# Tuning a nanobody against a Halioglobus HARE-type domain

The target is an HTH HARE-type domain-containing protein from Halioglobus, and the sequence used here may be just one domain of it. The binding site spans two helical stretches and the loop between them. The binder is a 125-residue nanobody. All structures and binding effects described here are inferred by computation, and none has been observed experimentally.

Target sequence: MNHPLLTVTDKVMNMIRSMVCLAMRVAHRRGATSDEIADFLSDWAPDSPGVYHTGLIERALEDLMSEGKVFQAGARWYLAGAVR

Starting nanobody: QVQLVESGGGSVQAGGSLRLSCAASGNVSSIGRMGWFRQGPGKEREGVASINRNGGRAYYTDSVKGRFTISQDNAKNTIYLQMNSLKPEDTAMYFCAGQDRLYGGFFDPEDYDYWGRGTQVTVSS

Here is the predicted structure of the unmutated complex.
């Protein structure tokens, strides 16, 4: 699958996953909902409207969970290894 | 350094309306989010509504959605809470709070750095 659109989408999702981890370390050390993460990132990058909407943040969080980097408890997400 | 002063509390019959105000003064440039919290008799302080200073995105807890509206006037460093369709369960001391930058969630009191003294709202049946 060497489609250029797939390559661009993968780069965007890699960026979003990295920014989600950063947001959680900087602003949400005690966990956060997907809406709280989306809100933080939307304010950080106001020139990228729609990139950090909750649906994409939830997709990124699910990917990070499958990689063992975050976990979910109810509606809240936590970095793996964070103190509860 | 930062001072938050609430006003507009009082007593009202169920179904009535009240409008709260909170004026912020001092070194307010670090505040990225402001919010309203409340504490009823014998209860823990709980979030009600929050608003981002930049862009005015507002968030509400489920118990007040559709009845309460948070708004701001950044030229006056003031936020408001319009409370409609009030219920006895809304009886509480209402507090204005400010969060440095956007460090923290919408409704956790531990994530807010500045607090007003509160204004009492009493809703009688």
């Amino acid at each position: 699958m060497n489609h250029p659109l797939l390559t661009v989408t993968d780069k965007v999702m890699n960026m979003i996953r990295s920014m989600v981890c950063l947001a959680m370390r900087v602003a949400h050390r005690r966990g956060a909902t997907s809406d709280e993460i989306a809100d933080f990132l939307s304010d950080w990058a106001p020139d990228s409207p729609g990139v950090y909407h909750t649906g994409l943040i939830e997709r990124a969080l699910e990917d990070l969970m499958s990689e063992g980097k975050v976990f979910q408890a109810g509606a809240r997400w936590y970095l793996a290894g964070a103190v509860r | 350094q930062v001072q938050l002063v609430e006003s507009g509390g009082g007593s009202v019959q169920a179904g009535g309306s009240l409008r709260l105000s909170c004026a912020a003064s001092g070194n307010v440039s670090s505040i990225g989010r402001m919010g309203w919290f409340r504490q009823g008799p014998g209860k823990e302080r709980e979030g009600v509504a929050s608003i981002n200073r930049n862009g005015g995105r507002a968030y509400y807890t489920d118990s007040v959605k559709g009845r309460f509206t948070i708004s701001q006037d950044n030229a006056k460093n003031t936020i408001y809470l319009q409370m409609n369709s009030l219920k006895p369960e809304d009886t509480a001391m209402y507090f204005c709070a400010g969060q440095d930058r956007l460090y923290g969630g919408f409704f956790d009191p531990e994530d807010y750095d500045y607090w007003g003294r509160g204004t009492q709202v009493t809703v009688s049946s």

Numbering runs sequentially along each chain, without an antibody scheme. The target site offers nonpolar side chains (A23, V26, A27, A32, I37, F40), acidic ones (D35, E36, D39, D43) and a basic loop residue, R30. In the starting model, the nanobody's R33, N52, R57 and Y59 gather around target D39. CDR3 reaches target A27 and F40, and its D108, E110 and D111 form salt bridges with target R30.

Each variant makes one substitution in the parent sequence, meaning the best design so far, and is compared with it.

## CDR3 and the nonpolar patch

G104I, in the nanobody's CDR3, is expected to enhance affinity. The glycine makes a single backbone hydrogen bond with target A27. Isoleucine gives that up and packs against target V26, A27, E36, I37 and F40, so the gain probably comes from burying a nonpolar surface that glycine has no side chain to cover.

Other nanobody residues adjust too. N52 gains packing on target D39 and a hydrogen bond to D43, while L102 loses its packing on D43 and Y103 its packing on A27. G104I joins the parent sequence.

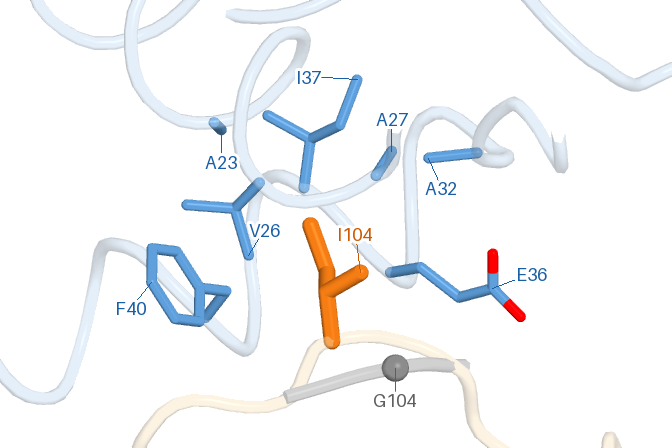
G104I, with the old residue in gray, the new side chain in orange and target A23, V26, A27, A32, E36, I37 and F40 in blue. Here and below, any dashes link polar atoms that lie close in one sampled model; the description keeps to bonds found in a majority of the models.

## Around target D39, D43 and F40

With N52E in CDR2, the modelled interface deteriorates sharply. The asparagine hydrogen-bonds to target D39 and D43 and packs against D39, whereas the glutamate variant yields no reliable binding pose. An amide can donate hydrogen bonds to these aspartates, but a carboxylate would be expected to repel them. The parent keeps N52.

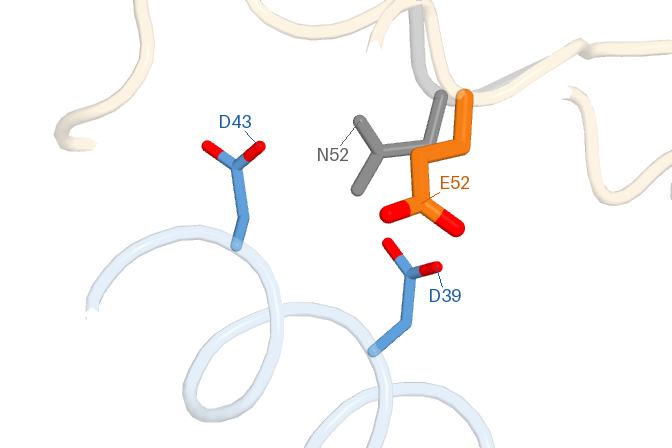
N52E with target D39 and D43.

L102T in CDR3 scores about level with the parent sequence. Both leucine and threonine only graze target V26 and F40, so a smaller, more polar side chain seems to have little to lose in this setting. Leucine stays.

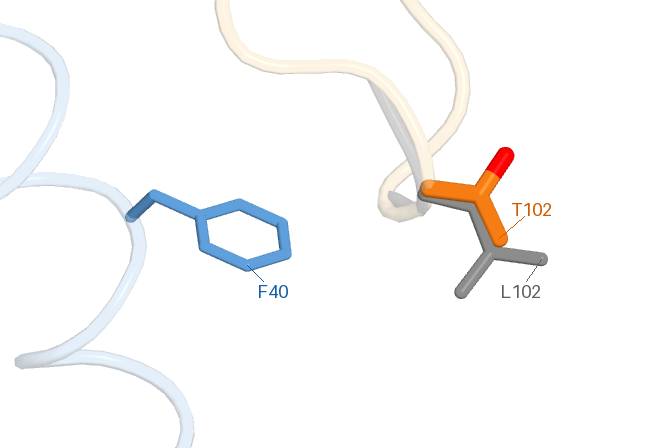
L102T with target F40.

For N52G, the predicted effect is strongly negative, and it is not adopted. The side chain that bonds to target D39 and D43 is gone, and no dependable pose emerges. Glycine adds no charge, which suggests that losing the amide is costly even without repulsion, though a more flexible backbone may contribute.

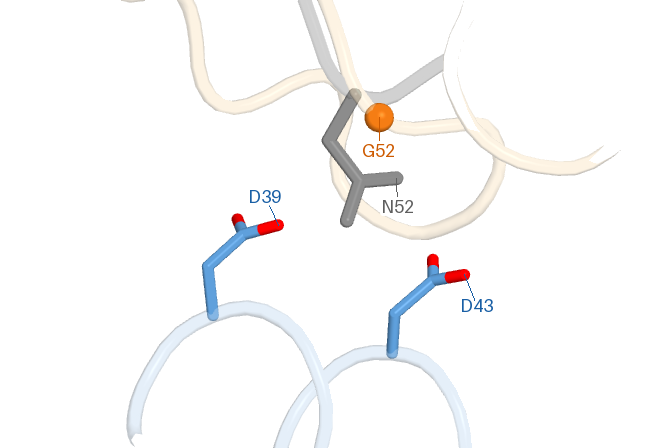
N52G with target D39 and D43.

Y59H, also in CDR2, leaves predicted affinity essentially unchanged. Tyrosine packs on target D39 and hydrogen-bonds to it, while histidine makes only glancing contact. Meanwhile, the nanobody's N54 gains packing on target D43. That contact may compensate, or a flat ring at position 59 may be enough without the hydrogen bond. The parent retains tyrosine.

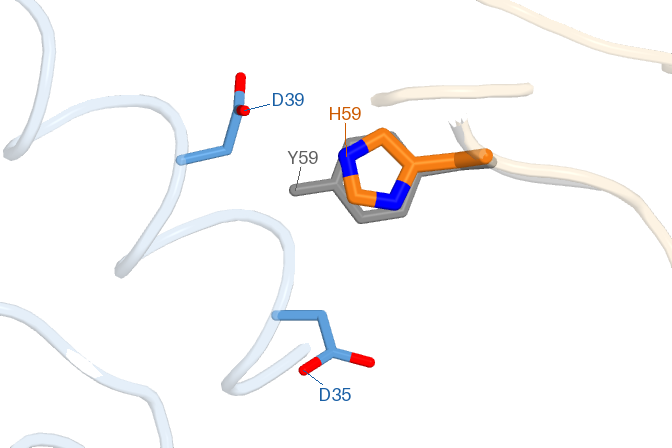
Y59H with target D35 and D39.

The predicted effect of R33K, in CDR1, is neutral. Lysine forms a salt bridge with target D39 just as arginine does, so the positive charge appears to matter more than the shape of the group carrying it. R33 remains in place.

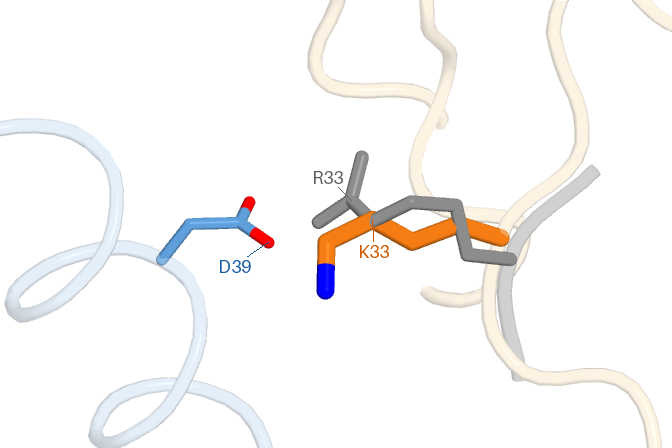
R33K with target D39.

Y59E is expected to reduce affinity greatly and is set aside. Tyrosine's packing and hydrogen bond with target D39 disappear, and glutamate finds no lasting contact. The substitution both removes the ring and puts a negative charge near target D35 and D39, a likely reason for the size of the drop.

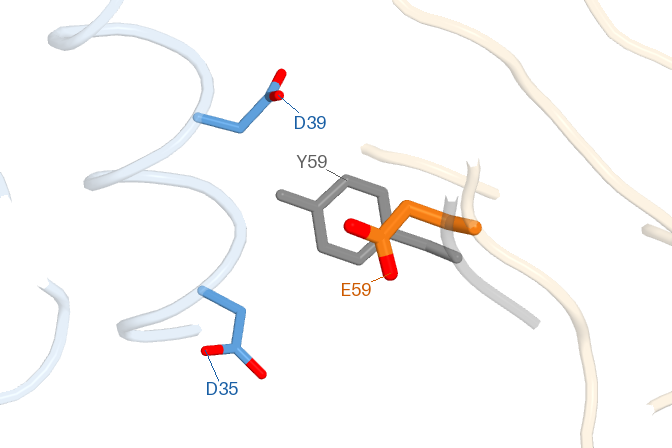
Y59E with target D35 and D39.

R101L in CDR3 scores below the parent sequence, which keeps its arginine. Either side chain merely brushes target F40, so direct contacts do not explain the loss. One possibility is that the positive charge helps at a distance against this acidic site.

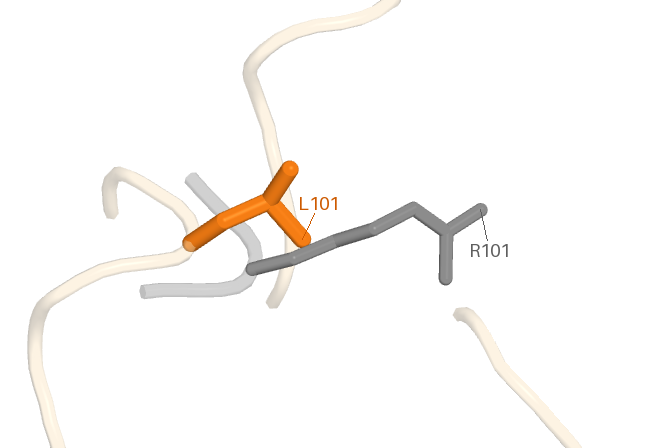
R101L, with no target residue near enough to be drawn.

## CDR2 and the target's aspartates

The modelled interface deteriorates with Y59R, and the substitution is dropped. Arginine forms a salt bridge with target D35 but gives up tyrosine's packing and hydrogen bond at D39. Opposite charges look like a natural match, yet an exposed salt bridge competes with water and may be worth less than a well-placed ring.

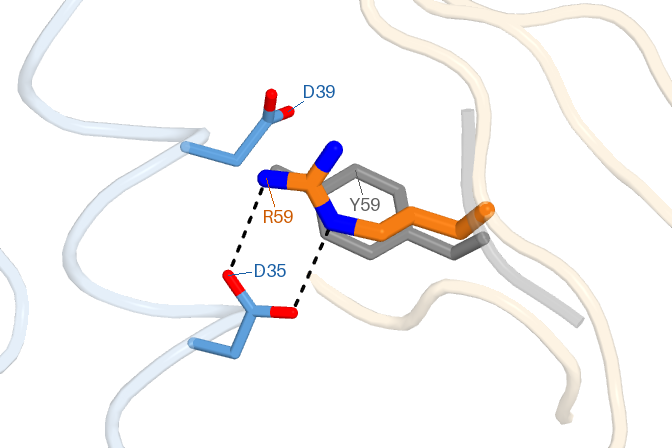
Y59R with target D35 and D39.

N52D scores far below the parent sequence. Aspartate is almost the same size and shape as asparagine, but it replaces the donor that serves target D39 and D43 with a negatively charged oxygen. The variant cannot be placed on the target with confidence. Since size is preserved, this points to the chemistry of the amide as what position 52 needs, and N52 stays.

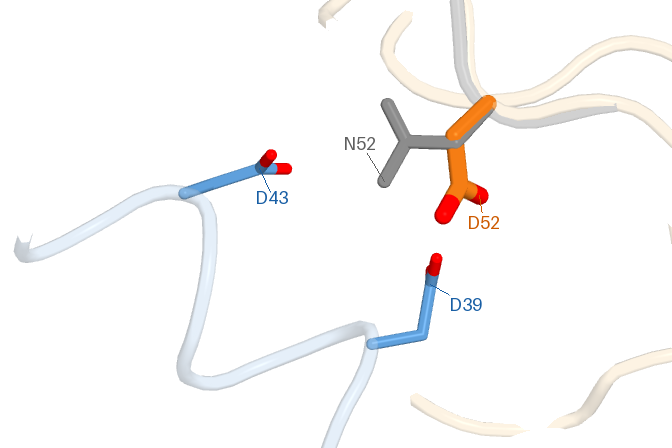
N52D laid onto the parent's pose, with target D39 and D43.

Y59K has a negative predicted effect and is not carried forward. Like arginine, lysine trades tyrosine's contacts with target D39 for a salt bridge to D35. Two different basic side chains thus make the same exchange, and in neither case does it appear to pay.

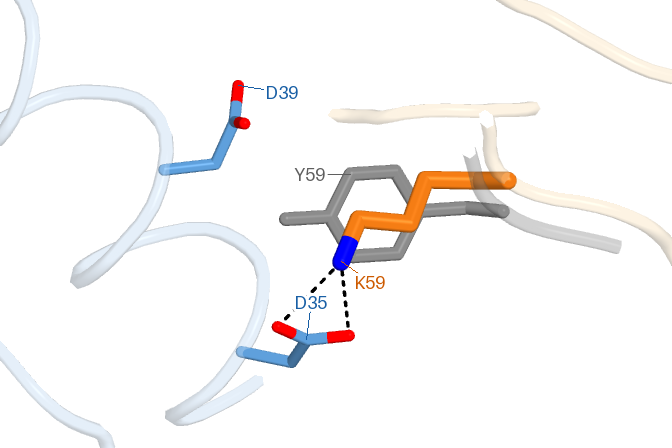
Y59K with target D35 and D39.

## Along CDR3

With Q99R, near the start of CDR3, the modelled interface improves. Neither glutamine nor arginine holds a steady contact with the target, and the visible changes lie elsewhere: the nanobody's Y59 gains packing on target D35, and I104 on target A32. The arginine may settle the loop into a better position, or add long-range attraction to the acidic site, but the contacts do not establish either explanation. The parent sequence now carries both G104I and Q99R.

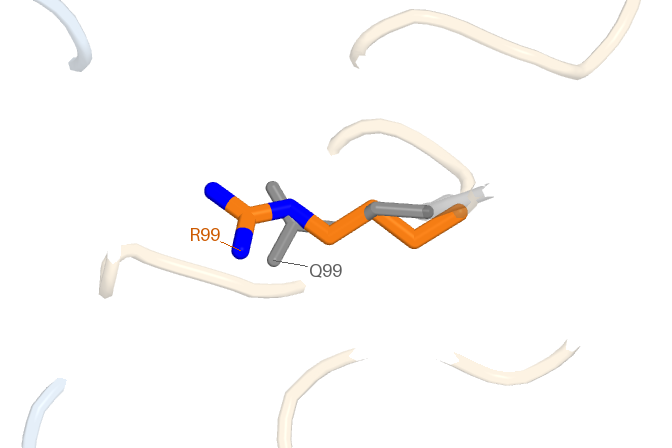
Q99R, with no target residue near enough to be drawn.

On this updated parent, L102T is expected to reduce affinity. Leucine only skims target V26, while threonine packs on F40, so the contacts offer no clear reason for the decline. The same substitution is neutral before Q99R is introduced, a reminder that a result may depend on the surrounding sequence. L102 is retained.

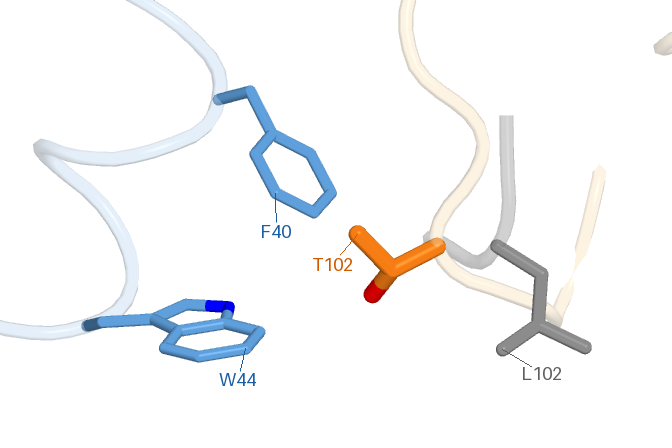
L102T with target F40 and W44.

F106E makes the modelled interface much worse. Phenylalanine lies across target D35, E36 and D39, and its backbone hydrogen-bonds to E36. With glutamate, no credible pose is found. Acidic side chains have carbon stems that a ring can rest on, and a carboxylate here probably loses that packing while adding repulsion. The parent keeps F106.

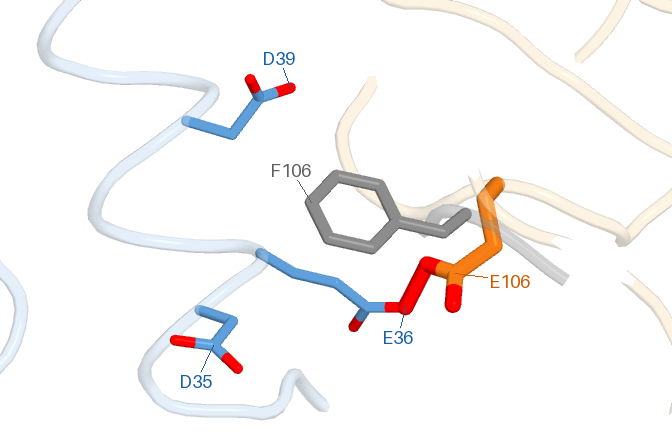
F106E with target D35, E36 and D39.

## CDR2 beside D35, D39 and D43

Made in the parent that carries R99, N52E again has a strongly negative predicted effect and is discarded. In place of asparagine's hydrogen bonds to target D39 and D43, there is once more no trustworthy pose. The extra positive charge in CDR3 does not seem to offset an acid at this spot.

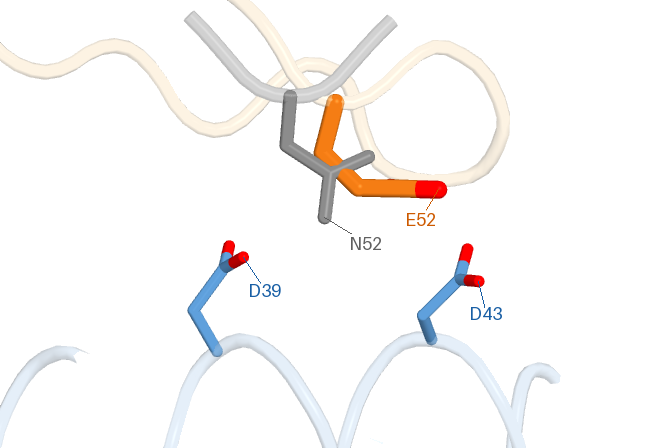
N52E in the R99 parent, with target D39 and D43.

Y59S scores below the parent sequence, so tyrosine stays. The tyrosine now packs on both target D35 and D39 and hydrogen-bonds to D39. Serine keeps a hydroxyl but makes no persistent contact, presumably because it is too short. The nanobody's I104 picks up packing on target V26, which does not appear to make up the difference.

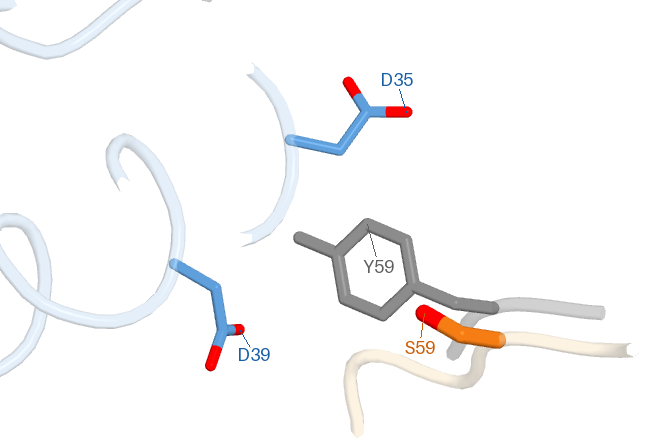
Y59S with target D35 and D39.

## The resulting complex

The best design combines G104I and Q99R. It scores far above the starting nanobody, although its predicted interface is only moderately confident.

Final nanobody: QVQLVESGGGSVQAGGSLRLSCAASGNVSSIGRMGWFRQGPGKEREGVASINRNGGRAYYTDSVKGRFTISQDNAKNTIYLQMNSLKPEDTAMYFCAGRDRLYIGFFDPEDYDYWGRGTQVTVSS

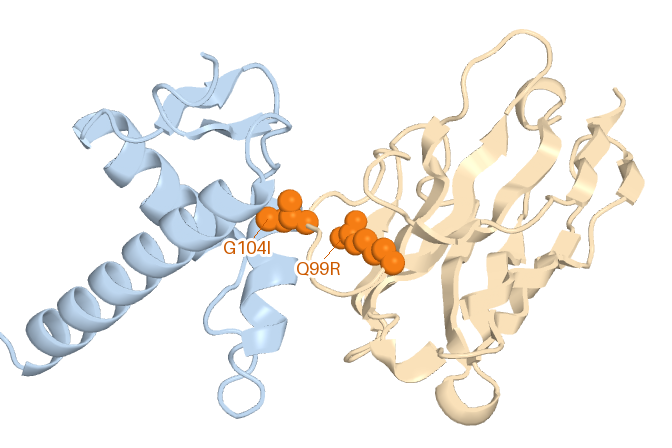
The final complex, with the target in pale blue, the nanobody in pale orange and the side chains changed from the start as orange spheres.

## What this target wants from a binder

The predictions favor a hydrophobic side chain at nanobody position 104, where isoleucine covers target A23, A27, A32, E36, I37 and F40. Around target D39, they favor donors and rings: asparagine at 52, arginine or lysine at 33, tyrosine or histidine at 59, and phenylalanine at 106. Arginine is preferred to the original glutamine at 99 and to leucine at 101, despite little direct contact, and leucine is the safer choice at 102.

The nanobody's R57 forms salt bridges with target D39 and D43, and its D108, E110 and D111 pair with target R30. These contacts are part of the final model, but no variant tests them.

Above all, the predictions argue against acids at positions 52, 59 and 106, and against glycine at 52. They also disfavor replacing the ring at 59 with serine or a basic side chain, even one that gains a salt bridge.